# Substitutions in an antibody Fv directed at PqqD

The binder covered a surface of coenzyme PQQ synthesis protein D (PqqD) from Anaeroplasma formed by helices, adjoining loops and a short stretch of strand. Hydrophobic side chains lay there among several acidic residues and an arginine. All structures and binding outcomes described here were computed rather than measured.

Target sequence: MPLKDNFIFKEVQEEYMIVPLFNGNVNMSKVFNLNETGAFIIKKLKEKDDIEYVVDEMFKEYDADKELLRSDIKAFIEELKKRGFYE

Starting Fv: VH: QVQLQESGPGLVKPSQTLSLSCTVSGGSIIRLPLLWSWIRQYPGKGLEWIGYIYIGGRTNYNPSLKSRITISQHTSENQFSLKLNSVTVADTAVYYCARVDTSGFPNSGFDIWGQGTMVTVSS VL: QSVLTQPPSASGSPGQSVTISCTGTSSDIGQFSFVSWYQHHPGKAPKLIISENTKRPSGVPDRFSGSKSGNTASLTVSGLQAEDEAEYYCSSAAGSRGYVFGGGTKLTVL

Numbering runs sequentially along each chain and follows no antibody scheme. Binder residues carry the prefix VH or VL, and unprefixed residues belong to the target. Each mutant was built from, and compared with, the best design so far, termed the incumbent.

In the starting model, CDR-H1 lay against Thr37 and Asp72, CDR-H2 against Glu36 and Tyr62, and CDR-H3 against a patch that included Phe32, Leu34 and Phe76. VL reached Glu15, Val31 and Arg83.

## VH Gly56→Ser

Relative to the incumbent, VH Gly56→Ser weakened the predicted association with the target. The CDR-H2 glycine had only grazed Tyr62, and the mutant could not be placed reliably. The loop may need the backbone freedom of glycine, but no contacts were available to test this.

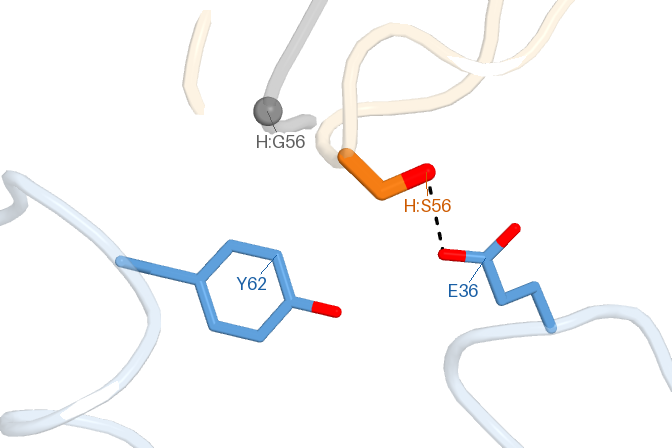
VH Gly56→Ser near Glu36 and Tyr62, with the old side chain in gray, the new one in orange and target residues in blue. The close-ups each come from a single predicted structure, whose polar contacts are dashed; a bond that most other predictions lack is treated as absent in the text.

## VH Ser103→Arg/VH Phe105→Ile/VL Phe34→Pro

The computed effect of VH Ser103→Arg/VH Phe105→Ile/VL Phe34→Pro on binding was neutral. In CDR-H3, the serine had rested against Glu79, whereas the arginine only brushed Ala75, Phe76 and Glu79. The isoleucine kept much of the phenylalanine's patch but lost Ile18 and Leu80, and the CDR-L1 proline gave up a marginal contact with Val31. Opposing effects may have cancelled, and the starting design was retained.

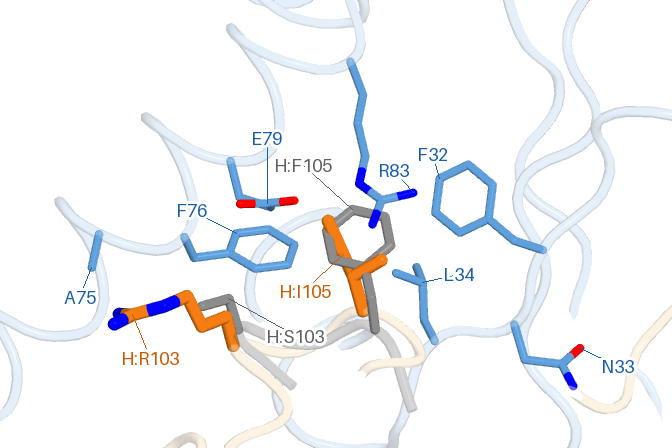
VH Phe105→Ile and VH Ser103→Arg, with Phe32, Leu34, Phe76, Glu79 and Arg83.

## VH Ile55→Lys/VH Thr102→Gln/VH Pro106→Asp

VH Ile55→Lys/VH Thr102→Gln/VH Pro106→Asp was predicted to be strongly affinity-reducing. The original residues had respectively lain against Tyr62, hydrogen-bonded to Asn35, and covered Asn33 and Leu34. The mutant yielded no dependable pose. Placing charges at formerly nonpolar contacts was plausibly costly, although no substitution could be singled out.

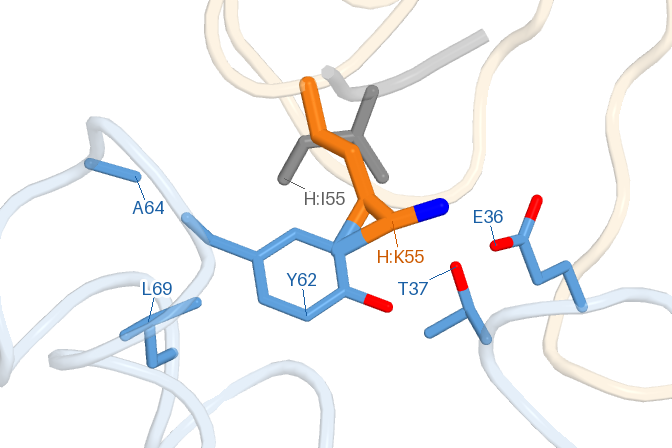
VH Ile55→Lys, with Glu36, Thr37, Tyr62, Ala64 and Leu69.

## VH Pro33→Phe

With VH Pro33→Phe, the modelled hold on the target tightened greatly. The CDR-H1 proline had contacted only Asp72, while the phenylalanine also reached Thr37, Gly38, Ile41 and Phe76. The ring probably filled a largely hydrophobic recess among the helices, where the absence of a side chain on Gly38 left room. VH Arg31 lost some packing against Asp72, as did VH Tyr54 against Glu36 and Thr37. This mutant became the incumbent.

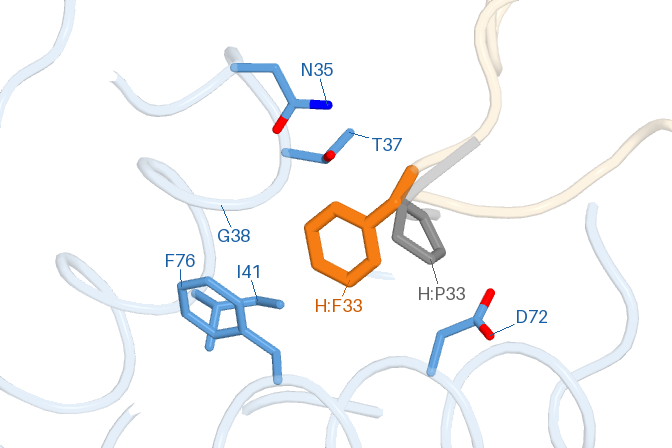
VH Pro33→Phe, with Thr37, Gly38, Ile41, Asp72 and Phe76.

## VH Ile30→Val/VH Ile55→Glu/VH Ser103→Glu

VH Ile30→Val/VH Ile55→Glu/VH Ser103→Glu sharply lowered the predicted affinity. The valine lost the isoleucine's contact with Ala64 and merely skimmed Leu68. VH Glu55 kept the contact with Tyr62 and hydrogen-bonded to Thr37, but VH Glu103 brought a negative charge close to Glu79, which the serine had scarcely met.

Although CDR-H3 gained contacts with Leu34 and Asn35, VH Leu32 lost its backbone hydrogen bond to Thr37 and VH Arg58 its salt bridge with Glu61. Repulsion from an already acidic surface was a likely, though not isolated, cause.

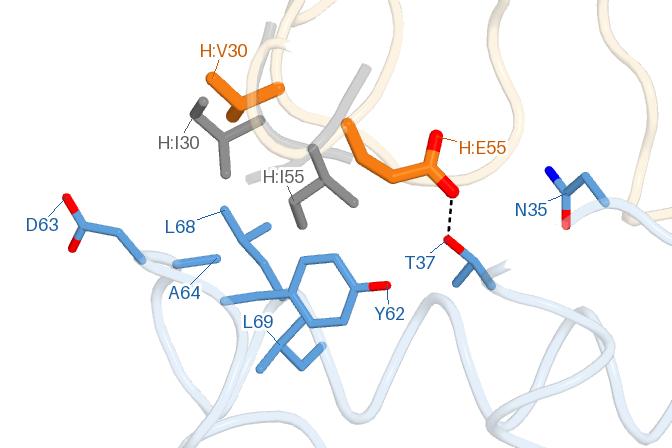
VH Ile55→Glu and VH Ile30→Val, with Thr37, Tyr62, Ala64 and Leu68.

## VL Phe32→Tyr

Relative to the incumbent, VL Phe32→Tyr did not appreciably alter the predicted association. Either ring at this CDR-L1 position lay against Met28 and Val31, and the added hydroxyl found no hydrogen-bond partner on the target. The substitution was not adopted.

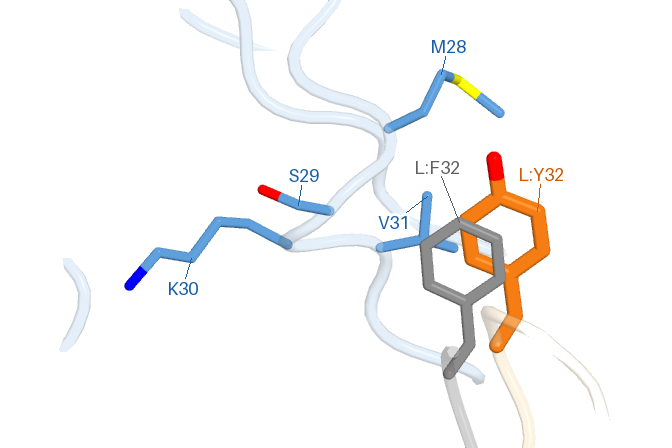
VL Phe32→Tyr, with Met28, Ser29, Lys30 and Val31.

## VH Arg31→Lys

VH Arg31→Lys was judged neutral for modelled binding. The lysine preserved the CDR-H1 salt bridge with Asp72 and also lay against that residue, suggesting that either positive side chain would serve. Elsewhere, VH Tyr54 regained its packing against Glu36 and Thr37, while VH Ile30 lost Ala64. The arginine was kept.

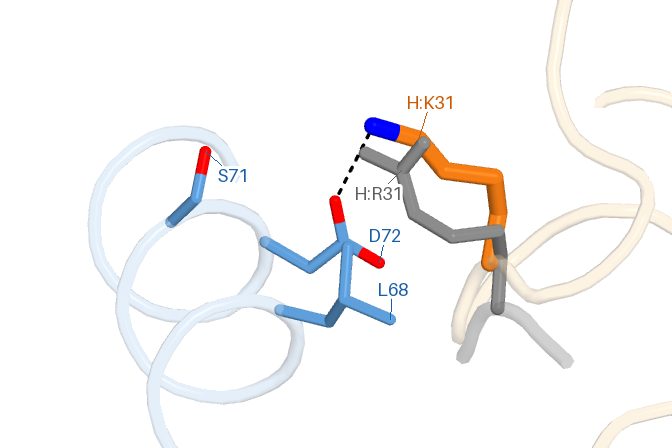
VH Arg31→Lys, with Leu68, Ser71 and Asp72.

## VH Phe105→Leu

The prediction for VH Phe105→Leu was affinity-enhancing. The leucine gave up Ile18, Leu34, Phe76 and Leu80, but retained Phe32, Glu79 and Arg83. A backbone hydrogen bond to Glu79 joined the existing one to Arg83. VH Arg58 also gained a hydrogen bond to the backbone of Glu61, and VL Phe34 a contact with Asn33.

The smaller side chain may have let CDR-H3 settle into a better backbone geometry, outweighing the lost hydrophobic contact. The leucine was carried forward with VH Phe33.

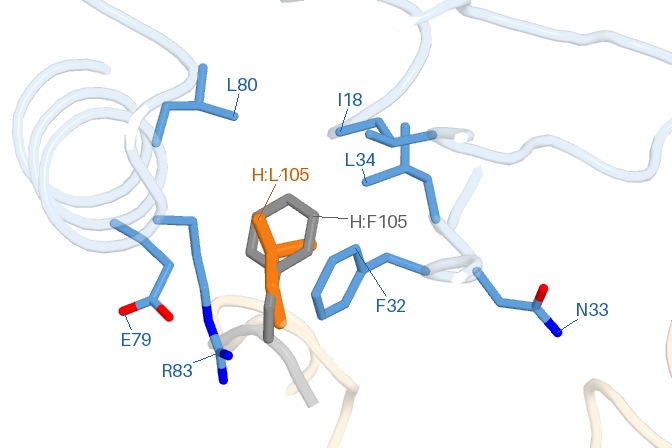
VH Phe105→Leu, with Ile18, Phe32, Leu34, Glu79, Leu80 and Arg83.

## VH Ile30→Val

With VH Ile30→Val alone, the computed hold was essentially unchanged, and the incumbent stood. Both residues made only glancing contact with Ala64 and Leu68, so removing a methyl group apparently cost little. By inference, the glutamates were the likelier cause of the earlier triple mutant's decline, though the background had since changed.

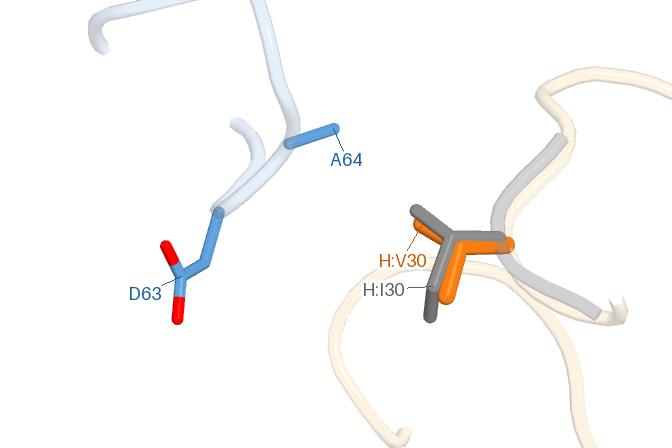
VH Ile30→Val beside Asp63 and Ala64.

## VL Phe32→Tyr in the VH Leu105 background

In this background, VL Phe32→Tyr neither raised nor lowered the predicted affinity. The ring kept Met28 but exchanged Val31 for Val12 and Met17. One hydrophobic resting place seemed as good as the other, and the phenylalanine remained.

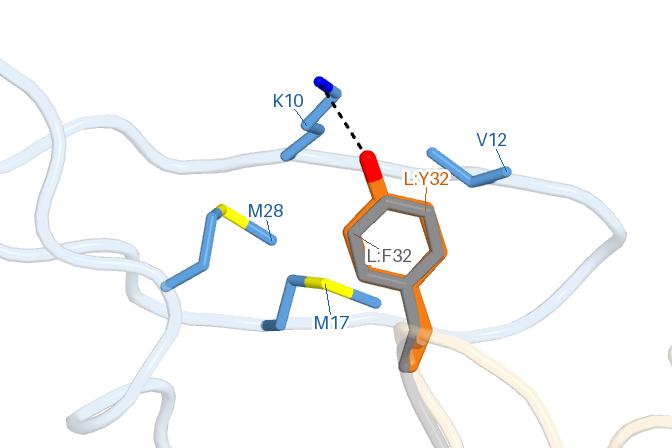
VL Phe32→Tyr, with the old binder laid onto the new pose, beside Lys10, Val12, Met17 and Met28.

## VH Thr102→His/VH Gly104→Glu/VL Ala93→Tyr

Relative to the incumbent, VH Thr102→His/VH Gly104→Glu/VL Ala93→Tyr weakened the modelled association. The histidine lost the threonine's hydrogen bond to Asn35 and hardly met that residue. The glutamate, like the glycine, only grazed Glu79, but carried the same charge as that neighbour. In CDR-L3, the tyrosine reached Asn33, which the alanine had not, while VL Phe34 lost its own contact there. The lost hydrogen bond, the added acid or crowding at Asn33 could each have contributed.

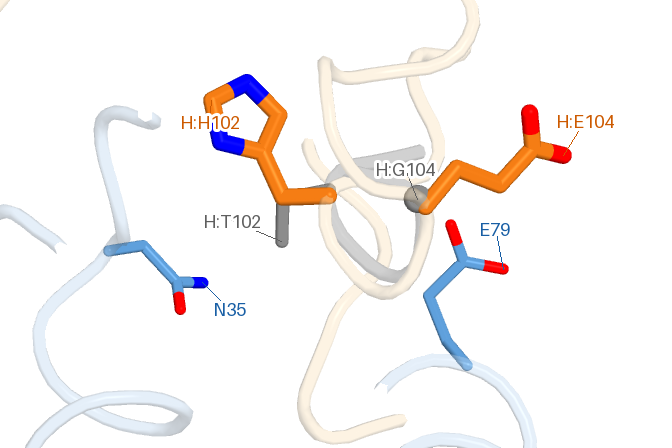
VH Thr102→His and VH Gly104→Glu, with Asn35 and Glu79.

## VH Thr102→His/VH Gly104→Arg/VL Phe32→Tyr

The computed effect of VH Thr102→His/VH Gly104→Arg/VL Phe32→Tyr on binding was favorable, and all three substitutions entered the incumbent. The histidine rested against Asn35 without the threonine's hydrogen bond. The arginine made fuller contact with Glu79 than the glycine had, although no salt bridge appeared. The tyrosine kept Met28 and traded Val31 for Lys10 and Met17, while VH Leu32 lost Leu69.

Because the tyrosine had been neutral alone and the histidine had also occurred in the preceding mutant, a positive side chain beside Glu79 was an attractive explanation. Its contribution was not isolated, however.

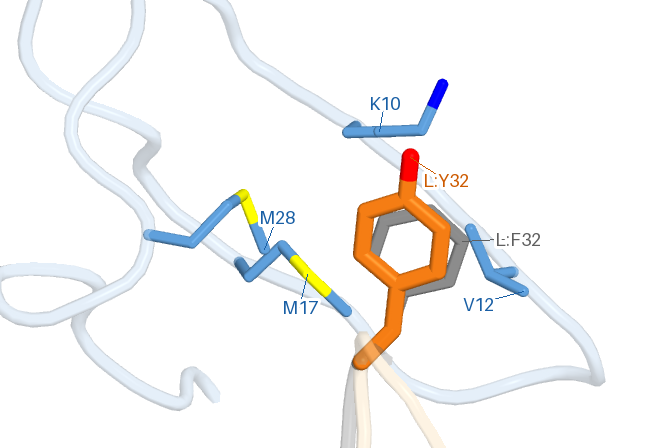
VL Phe32→Tyr, with the old binder laid onto the new pose, beside Lys10, Val12, Met17 and Met28.

## VH Leu105→Ile

VH Leu105→Ile was computed to be strongly affinity-reducing. The isoleucine kept Phe32 and Arg83, but lost Phe85 and both the packing and the backbone hydrogen bond with Glu79. VH Arg104 also lost Glu79. Branching close to the backbone may have disturbed the loop geometry that leucine allowed. Isoleucine had been tolerated in an earlier triple mutant, but there it replaced phenylalanine, in a design without that hydrogen bond to lose.

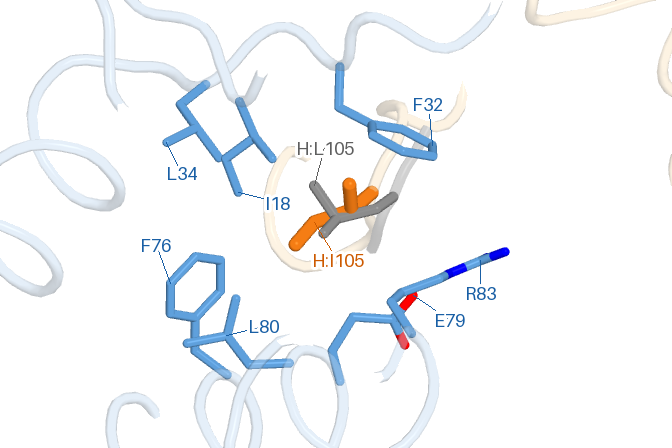
VH Leu105→Ile, with Phe32, Leu34, Phe76, Glu79 and Arg83.

## VH Leu32→Pro

With VH Leu32→Pro, the predicted hold loosened greatly. The CDR-H1 leucine had contacted Thr37, Met58 and Asp72, with backbone hydrogen bonds to Thr37 and Asp72. The proline made neither bond and lay instead against Ala64, Leu68 and Leu69. VH Phe33 took over some of the vacated contacts but lost Phe76. Proline lacks an amide hydrogen and restricts the backbone, which probably unseated the loop.

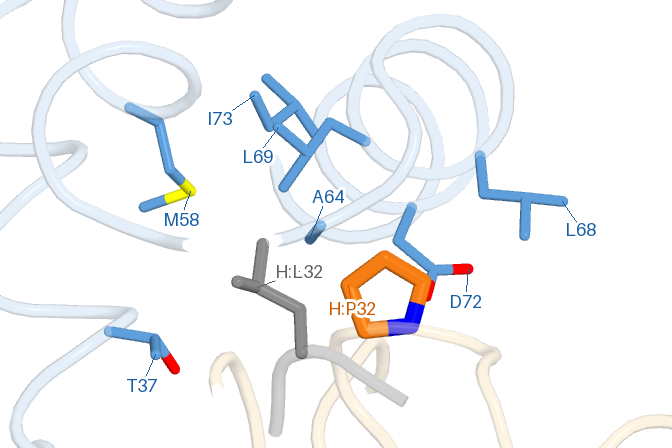
VH Leu32→Pro, with Thr37, Met58, Ala64, Leu68, Leu69 and Asp72.

## VH Arg104→Lys/VH Leu105→Tyr/VL Glu52→Tyr

VH Arg104→Lys/VH Leu105→Tyr/VL Glu52→Tyr lowered the expected affinity by a large margin. The pose shifted, and the lysine left the arginine's place at Glu79 to lie near the like-charged Lys82, with a backbone hydrogen bond to Arg83. VH Tyr105 only brushed Arg83, forfeiting the leucine's packing and hydrogen bonds. In CDR-L2, both the glutamate and its replacement made only marginal contact.

Since phenylalanine had been accommodated at VH position 105, ring size alone seemed an insufficient explanation. The hydroxyl or the neighbouring lysine may have displaced the loop.

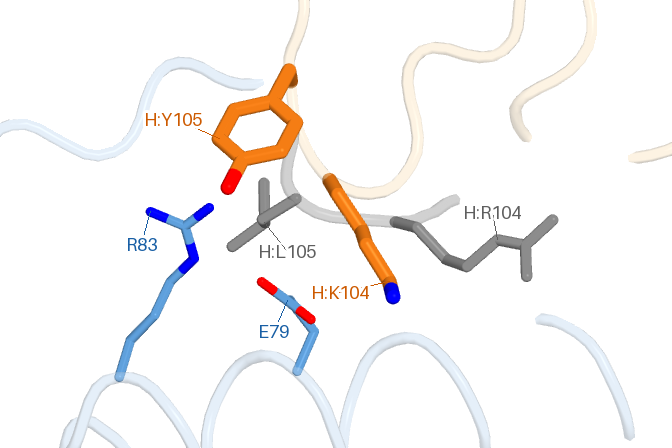
VH Leu105→Tyr and VH Arg104→Lys, with the old binder laid onto the new pose, beside Glu79 and Arg83.

## VL Phe34→Leu

Relative to the incumbent, VL Phe34→Leu weakened the predicted association. The ring had spanned Val31, Phe32 and Asn33, whereas the leucine reached only Asn33. VH Arg104 lost Glu79 and VH Leu105 lost Phe85, suggesting that the ring also supported CDR-H3. Proline had been tolerated here in combination, but at a stage when the ring scarcely reached the target.

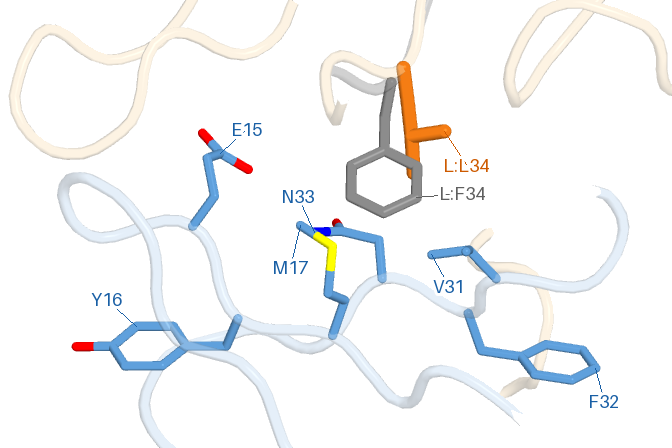
VL Phe34→Leu, with Val31, Phe32 and Asn33.

## The final design and the requirements of the target

The best design carried VH Pro33→Phe/VH Thr102→His/VH Gly104→Arg/VH Phe105→Leu/VL Phe32→Tyr. Its interface was modelled with confidence, and its predicted binding was far better than that of the starting Fv.

Final Fv: VH: QVQLQESGPGLVKPSQTLSLSCTVSGGSIIRLFLLWSWIRQYPGKGLEWIGYIYIGGRTNYNPSLKSRITISQHTSENQFSLKLNSVTVADTAVYYCARVDHSRLPNSGFDIWGQGTMVTVSS VL: QSVLTQPPSASGSPGQSVTISCTGTSSDIGQYSFVSWYQHHPGKAPKLIISENTKRPSGVPDRFSGSKSGNTASLTVSGLQAEDEAEYYCSSAAGSRGYVFGGGTKLTVL

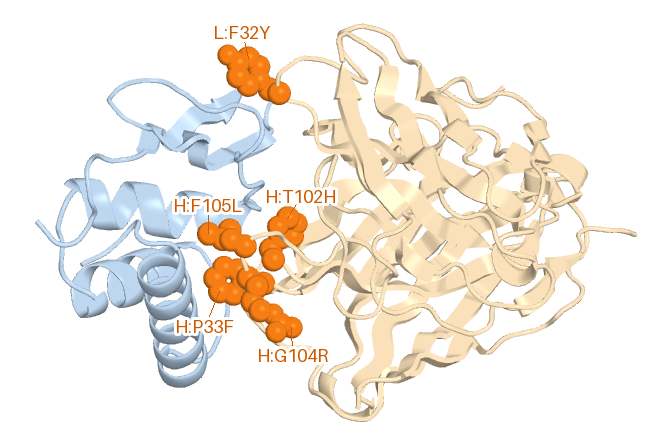
The final complex, with the target in pale blue, the binder in pale orange and side chains that differ from the start as orange spheres.

The predictions favored an interface carried chiefly by CDR-H1 and CDR-H3. In CDR-H1, they called for a large aromatic residue at VH 33 against Ile41 and Phe76, leucine at VH 32 with its backbone free to bond to Thr37 and Asp72, and a positive residue at VH 31. In CDR-H3, they preferred leucine at VH 105, against Phe32 and Phe85 and backbone-bonded to Glu79 and Arg83, and less certainly arginine at VH 104. Support came from an aromatic ring at VL 34 and from VH Tyr54 and VH Arg58, never varied, at Glu36 and Glu61. VH 30 and VL 32 tolerated conservative exchanges.

The predictions disfavored proline at VH 32, serine in place of VH Gly56 and isoleucine in place of VH Leu105. On the weaker evidence of combined substitutions, they also argued against acids near Glu79, either charge at VH 55, aspartate at VH 106 and tyrosine at VH 105.